The target is a protein annotated as an ATP-binding sugar transporter, and the chain shown may be just one domain of it.

Target sequence: MSFKAQLEKDLHAVFFDPAEFGEQVELAGHEGVPCVYEPLELTPSEGHDRPAVSYEGVTIYVAAADVPDELRPHRETTFRGQRWFVLESSSGETMRTIRLYRERT

The starting design is an 80-residue minibinder with three helices: MAEKIFRALFTYLEIIIEYRERMGPEKFDRAVNIIIEIARLAIILEKREKLKKKERRRIKRLIFEALKELAREVSEVENQ

A model of the two together, with the target as the first chain:
Amino acid sequence: MSFKAQLEKDLHAVFFDPAEFGEQVELAGHEGVPCVYEPLELTPSEGHDRPAVSYEGVTIYVAAADVPDELRPHRETTFRGQRWFVLESSSGETMRTIRLYRERT
Amino acid sequence: MAEKIFRALFTYLEIIIEYRERMGPEKFDRAVNIIIEIARLAIILEKREKLKKKERRRIKRLIFEALKELAREVSEVENQ
Repeated sequence: MSFKAQLEKDLHAVFFDPAEFGEQVELAGHEGVPCVYEPLELTPSEGHDRPAVSYEGVTIYVAAADVPDELRPHRETTFRGQRWFVLESSSGETMRTIRLYRERT
Repeated sequence: MAEKIFRALFTYLEIIIEYRERMGPEKFDRAVNIIIEIARLAIILEKREKLKKKERRRIKRLIFEALKELAREVSEVENQ
């Protein structure tokens, strides 16, 4: 059996199990997406002639099949019903890491 | 449950053993060490039932990062 096939079976049954590990969220318009997410610390951008802009970020781990969207950098998306922008996203064969950012209010 | 994670890790080890010759000693050793790290992290989750939510999320993050690294190591061999 291939490692990819085995990991795909385990993601929802073991690693994203909402009783133990995961949470279910809205992400990119998909409802009830099992994931794990963590705050992402972002360095403020500063310049001599501009005030620093403070951002908040989040890193989200999901099954790639649950969020097949392209998610190009700096495009708008949604997460937990809120407006966010894509910082980066990986395209793994099985797991996907998505990083989002927004201005701190 | 750590038990579910350990069963999954054992299956991954069996798969990696099948790829041992193609992986070579360095890649095989790295894959085994990643599996051991995931097992260690799972033990921490099980032994520390009163972990704060933030600490539990951090350990889960470390497990997912290790799984992603393991998948990358094995995928390079499976695509050959």

The site on the target combines nonpolar and aromatic residues (F3, L7, V14, F15, F16, F21, V36, Y61, M95) with acidic ones (D10, D17, E20, E23, E38, E93). The binder meets it mainly through helices 1 and 3. All structures and binding effects described here are computed predictions, not measurements. Each candidate is made from, and compared with, the best design so far, called the reference.

## Candidate 1

With K to Y at position 4 and I to L at position 5, the binder ends up binding worse in the prediction. In helix 1, binder K4 lies against target V14 and forms a salt bridge with target D17. The uncharged tyrosine loses that bridge and only grazes V14. Leucine at position 5 keeps target F15 but trades F21 for V14. Either loss could matter, and the starting design remains the reference.

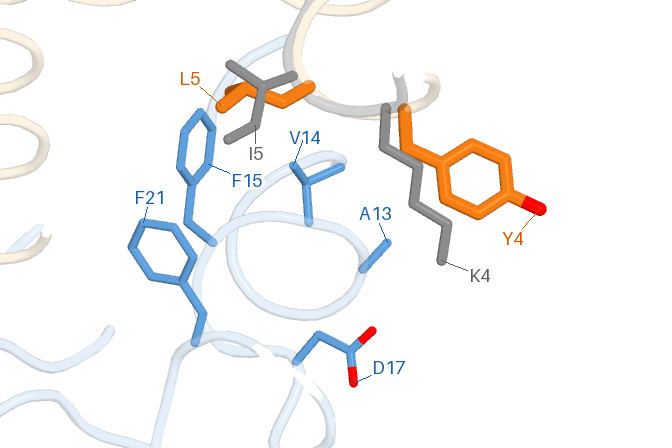
K to Y at position 4 and I to L at position 5, with old side chains gray, new ones orange, and target residues, including V14, F15, D17 and F21, blue. Only one of the repeated predictions is pictured each time, with dashes for its possible hydrogen bonds; the description keeps to bonds found in a majority of the models.

## Candidate 2

For R to Y at position 57 and E to V at position 78, the result is a loss of predicted binding. Both sit in helix 3. Tyrosine still touches target E38, as arginine does. Valine, however, gives up the glutamate's contacts with target S2 and F3, including a hydrogen bond to the F3 backbone, and binder S75 loses its hydrogen bond to target E93. These losses suggest position 78 as the costlier edit. Neither is kept.

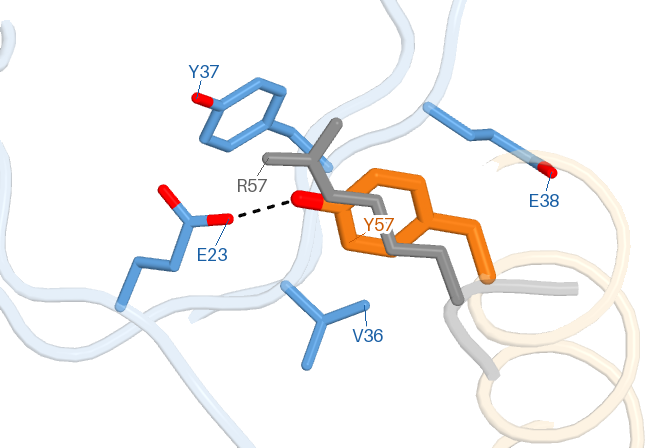
R to Y at position 57, beside target E23, V36, Y37 and E38.

## Candidate 3

The variant with F to I at position 64 and A to E at position 71 shows improved predicted binding. In helix 3, binder F64 spans target F15, F16, F21, V36, Y61 and M95, while the smaller isoleucine retains only F16 and Y61. Binder A71 hardly reaches target F3 and L7, whereas the longer glutamate rests against both and hydrogen-bonds to target T94. Binder A8 also gains contact with target F15.

The glutamate's reach may outweigh the packing lost at position 64, or isoleucine may let the helices settle better. The two effects cannot be separated, and both edits enter the new reference.

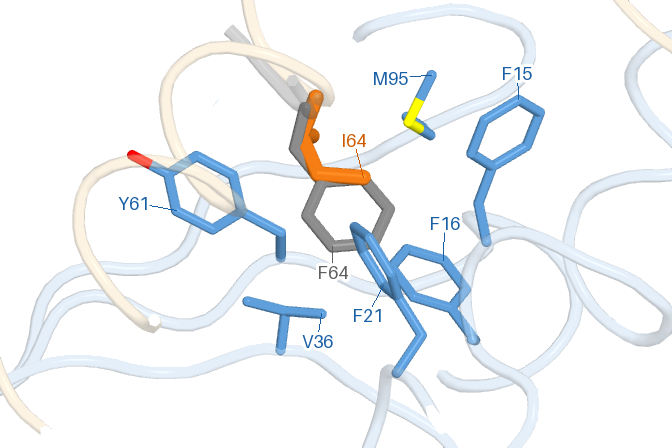
F to I at position 64, among target F15, F16, F21, V36, Y61 and M95.

## Candidate 4

With K to I at position 68 and S to V at position 75, the binder is predicted to outperform the reference. Binder K68 touches target M95 and hydrogen-bonds to target T97. Isoleucine gives up that bond but lies against both Y61 and M95 of the target. Further along helix 3, binder S75 has no stable contact in the current reference, while valine meets target E93. Binder I64 also picks up target F21 and V36, and the backbone of binder M1 gains a hydrogen bond to target E20.

Nonpolar side chains plausibly suit this face, since they avoid the cost of stripping water from a charge or a hydroxyl. Both edits are carried forward.

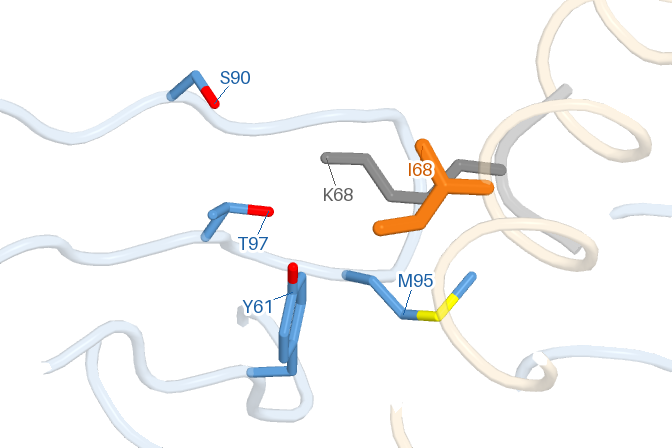
K to I at position 68, near target Y61, M95 and T97.

## Candidate 5

Changing R to N at position 40 and K to G at position 50 is neutral for predicted binding. These positions, in helix 2 and a loop respectively, make no lasting contact with the target before or after. A new hydrogen bond from binder E71 to the backbone of target E93 brings no evident benefit, and the reference stands.

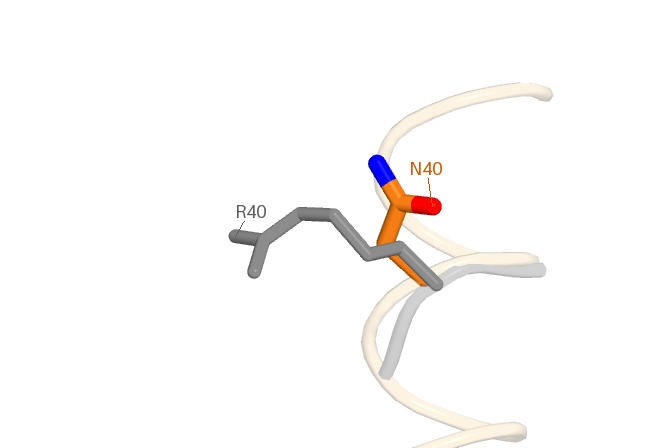
R to N at position 40, with no target residue near enough to draw.

## Candidate 6

The form with M to P at position 1 and E to D at position 46 is expected to grip the target about as tightly as the reference. Binder M1 touches target E20 and F21 and hydrogen-bonds to E20 through its backbone. Proline keeps only the packing against E20, which suggests that the other contacts at this chain end are worth little. Position 46, in helix 2, stays out of the interface. Neither edit is adopted.

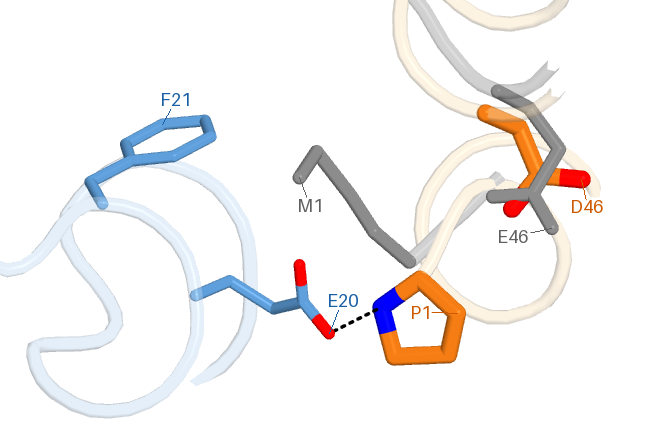
M to P at position 1 and E to D at position 46, with target E20 and F21.

## Candidate 7

As for M to P at position 1 with F to L at position 6, the modelled binder ends up binding about as well as before. Here proline has no consistent contact with the target at all, and neither does either side chain at position 6 in helix 1. The reference is unchanged.

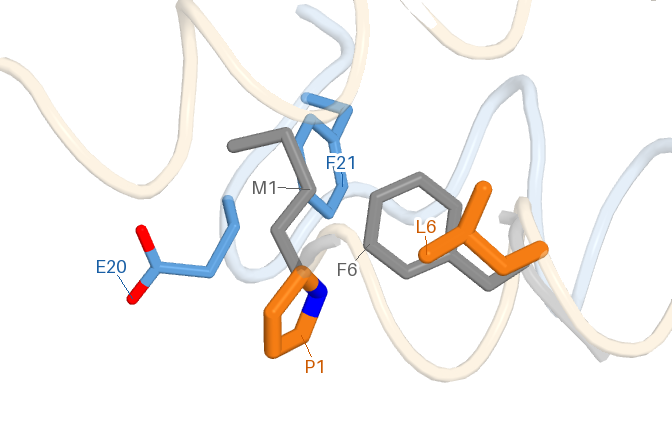
M to P at position 1 and F to L at position 6, with target E20 and F21.

## Candidate 8

For A to L at position 8 and I to L at position 15, the computed result is a large loss of binding. Both helix 1 positions actually touch more of the target: position 8 adds target D10 and V14 to F15, and position 15 adds target Q6 to F3. Elsewhere, though, binder M1 loses its hydrogen bond to target E20, binder K4 its salt bridge to target D17, and binder Y12 its contact with target F15.

One reading is that leucine, in a space suited to alanine, wedges the helix out of position, although the edit at position 15 may share the blame. Both are discarded.

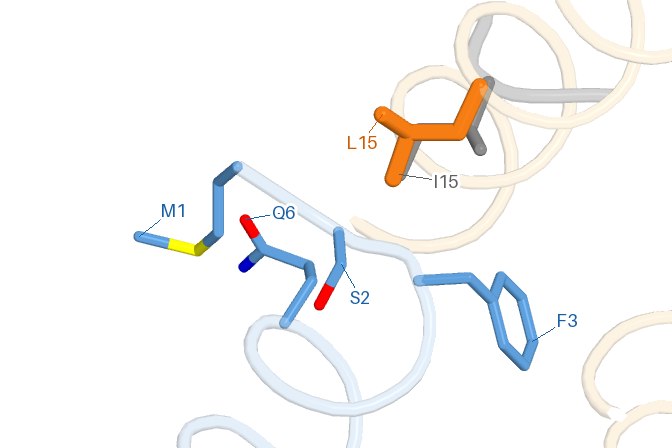
I to L at position 15, near target S2, F3 and Q6.

## Candidate 9

The variant with I to L at position 17 and A to S at position 31 shows essentially unchanged predicted binding. These positions, in helices 1 and 2, do not engage the target in either form, which probably explains the result. The reference stays.

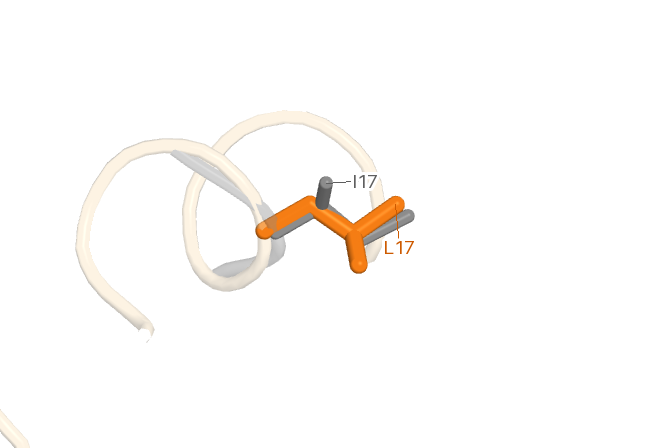
I to L at position 17, with no target residue close enough to show.

## Candidate 10

Assessed with M to P at position 1 and E to R at position 14, the binder is predicted to perform like the reference. Proline only brushes target E20, and the charge reversal in helix 1 falls outside the interface. Binder Y12 loses its packing against target D10 at no apparent cost. The edits are not retained.

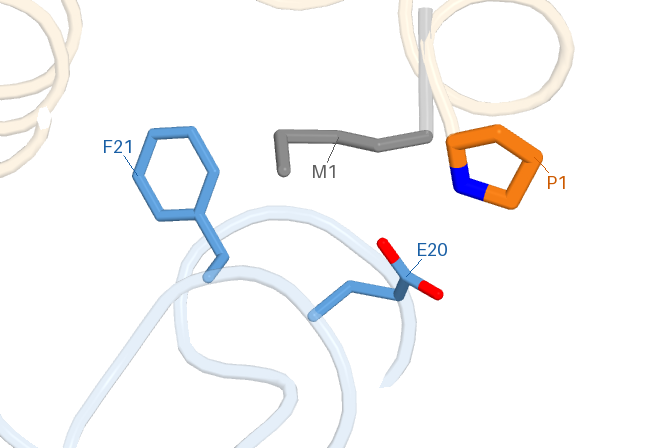
M to P at position 1, beside target E20 and F21.

## Candidate 11

Combining M to P at position 1 with K to R at position 27 is neutral for computed binding. Proline again skims target E20, while position 27 in helix 2 stays positive and without a partner on the target. Binder E71 slips off target F3 with no clear penalty, and the reference holds.

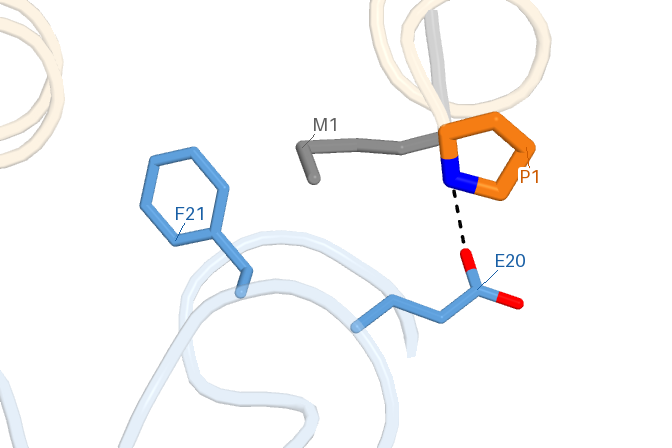
M to P at position 1, shown with target E20 and F21.

## Candidate 12

The form with M to P at position 1 and E to D at position 55 grips about as tightly in the prediction. Proline rests against target E20, and binder I5 gains contact with target V14. Neither acidic side chain at position 55, in helix 3, engages the target. The reference is kept.

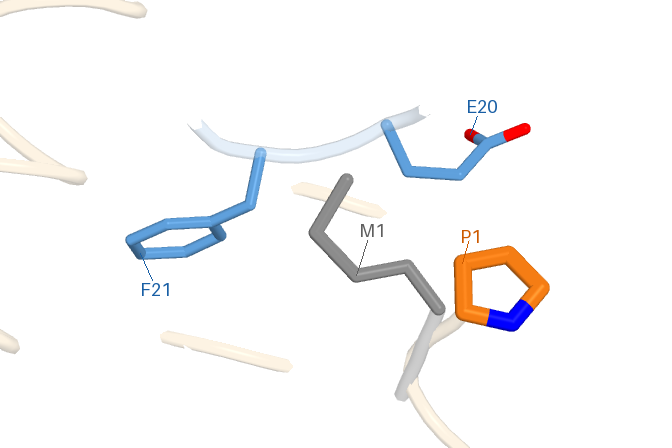
M to P at position 1, near target E20 and F21.

## Candidate 13

With I to V at position 5 and K to N at position 50, predicted binding ends up about where it was. Valine, one carbon smaller, keeps target F15 but no longer reaches target F21. That contact therefore looks dispensable, which makes it a less likely explanation for candidate 1. Loop position 50 remains out of contact, and neither edit is carried forward.

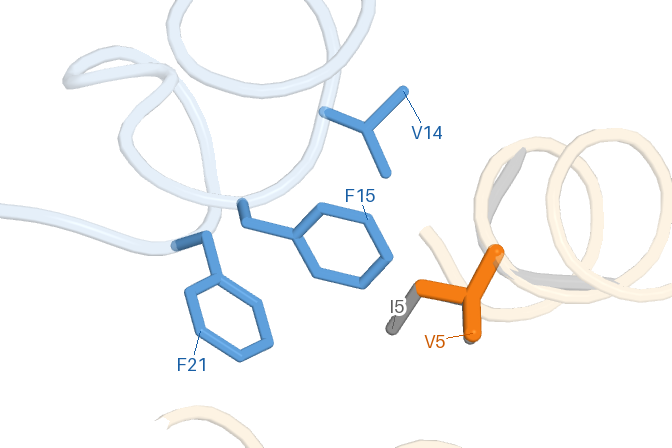
I to V at position 5, beside target V14, F15 and F21.

## Candidate 14

For I to W at position 63 and E to K at position 78, the outcome is a large predicted loss of binding. The complex cannot be modelled reliably, so only the old contacts offer clues. Binder I63 fits against target F15 and F21, where tryptophan may be too bulky. Binder E78 accepts hydrogen bonds from the backbone of target F3 and K4, at the start of a helix. Exposed backbone NH groups in such a place suit a carboxylate, and lysine cannot stand in for it. Either edit could be responsible, and both are dropped.

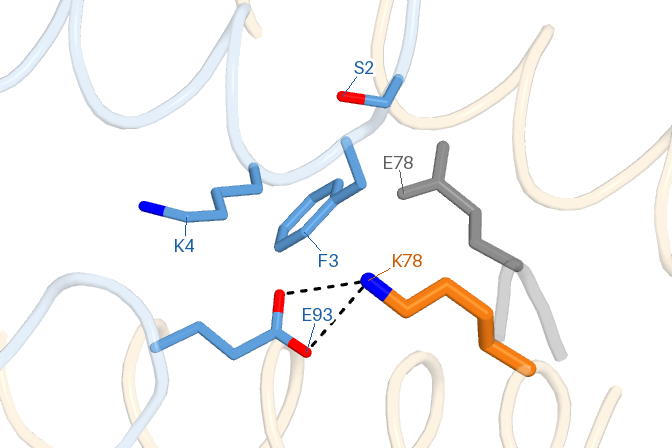
E to K at position 78, near target S2, F3, K4 and E93.

## Candidate 15

The variant with I to A at position 5 and R to E at position 57 shows reduced predicted binding. Alanine loses target F15 and F21 and scarcely reaches V14. In the current reference, binder R57 forms a salt bridge with target E23, hydrogen-bonds to the backbone of target Y37, and lies along Y37 and E38. Glutamate keeps none of this and brings negative charge toward an acidic patch.

Binder E65 also ends up near the like-charged target E38, and a new hydrogen bond from binder K60 to the backbone of target E20 evidently does not compensate. Lost packing and mismatched charge may both contribute. The reference stands.

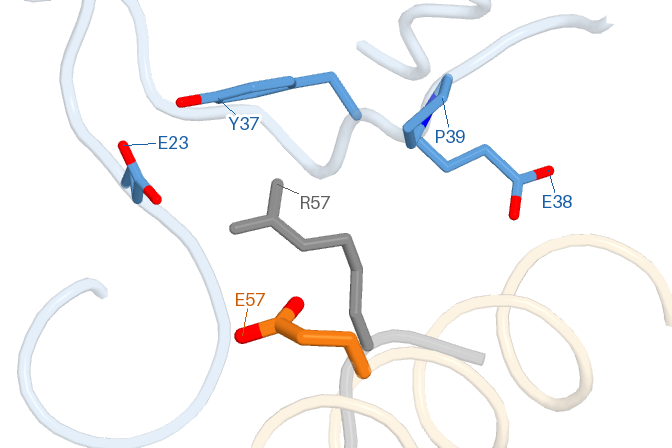
R to E at position 57, beside target E23, Y37, E38 and P39.

## Candidate 16

With Y to N at position 12 and L to K at position 70, the binder is predicted to underperform the reference by a wide margin. No trustworthy placement on the target emerges. In the reference, binder Y12 in helix 1 contacts target F3, Q6, D10 and F15 and hydrogen-bonds to D10, while binder L70 in helix 3 also leans on F3. Asparagine is probably too short to replace the ring, and lysine would put a charge beside a nonpolar surface. Neither edit is kept.

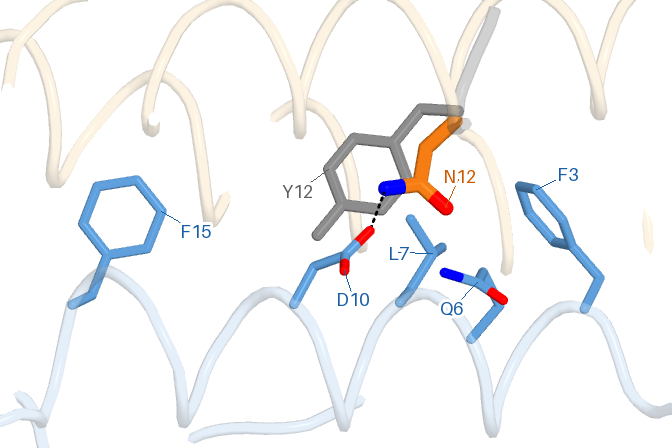
Y to N at position 12, among target F3, Q6, L7, D10 and F15.

## The final design and what the target favors

The best design is candidate 4, predicted to bind far better than the start. It carries F to I at position 64, K to I at position 68, A to E at position 71 and S to V at position 75.

Final sequence: MAEKIFRALFTYLEIIIEYRERMGPEKFDRAVNIIIEIARLAIILEKREKLKKKERRRIKRLIIEALIELEREVVEVENQ

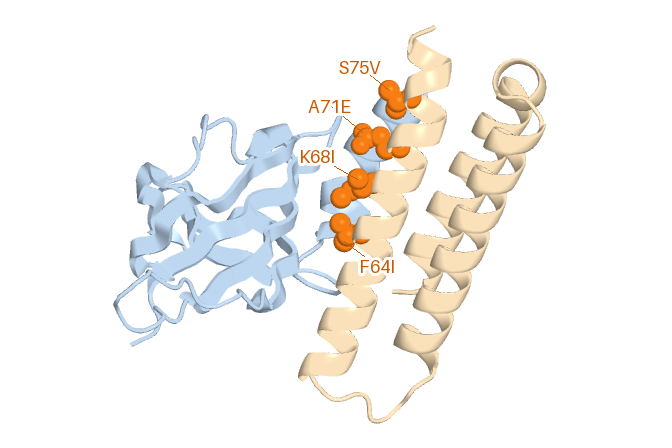
The whole final complex, with the target pale blue, the binder pale orange, and side chains that differ from the start as orange spheres.

The predictions favor an aliphatic face on helix 3, where binder I63, I64, L67 and I68 together cover target F15, F16, F21, Y61 and M95. Further along, binder L70 and V74 meet target F3, binder E71 combines packing with hydrogen bonds to target T94, and binder V75 rests on target E93. On helix 1, they favor isoleucine or valine at position 5, a small residue at 8 and tyrosine at 12. Around this core, they favor positive side chains at binder positions 4 and 57, facing target D17 and E23, and glutamate at 78 to cap the target's first helix.

Because the edits come in pairs, these single-position preferences are inferences. The predictions argue against added bulk at binder positions 8 and 63, a short side chain at 12, a charge at 70, and removing or reversing the charges at 4, 57 and 78. They are largely indifferent to proline at position 1 and to the edits tried outside the interface.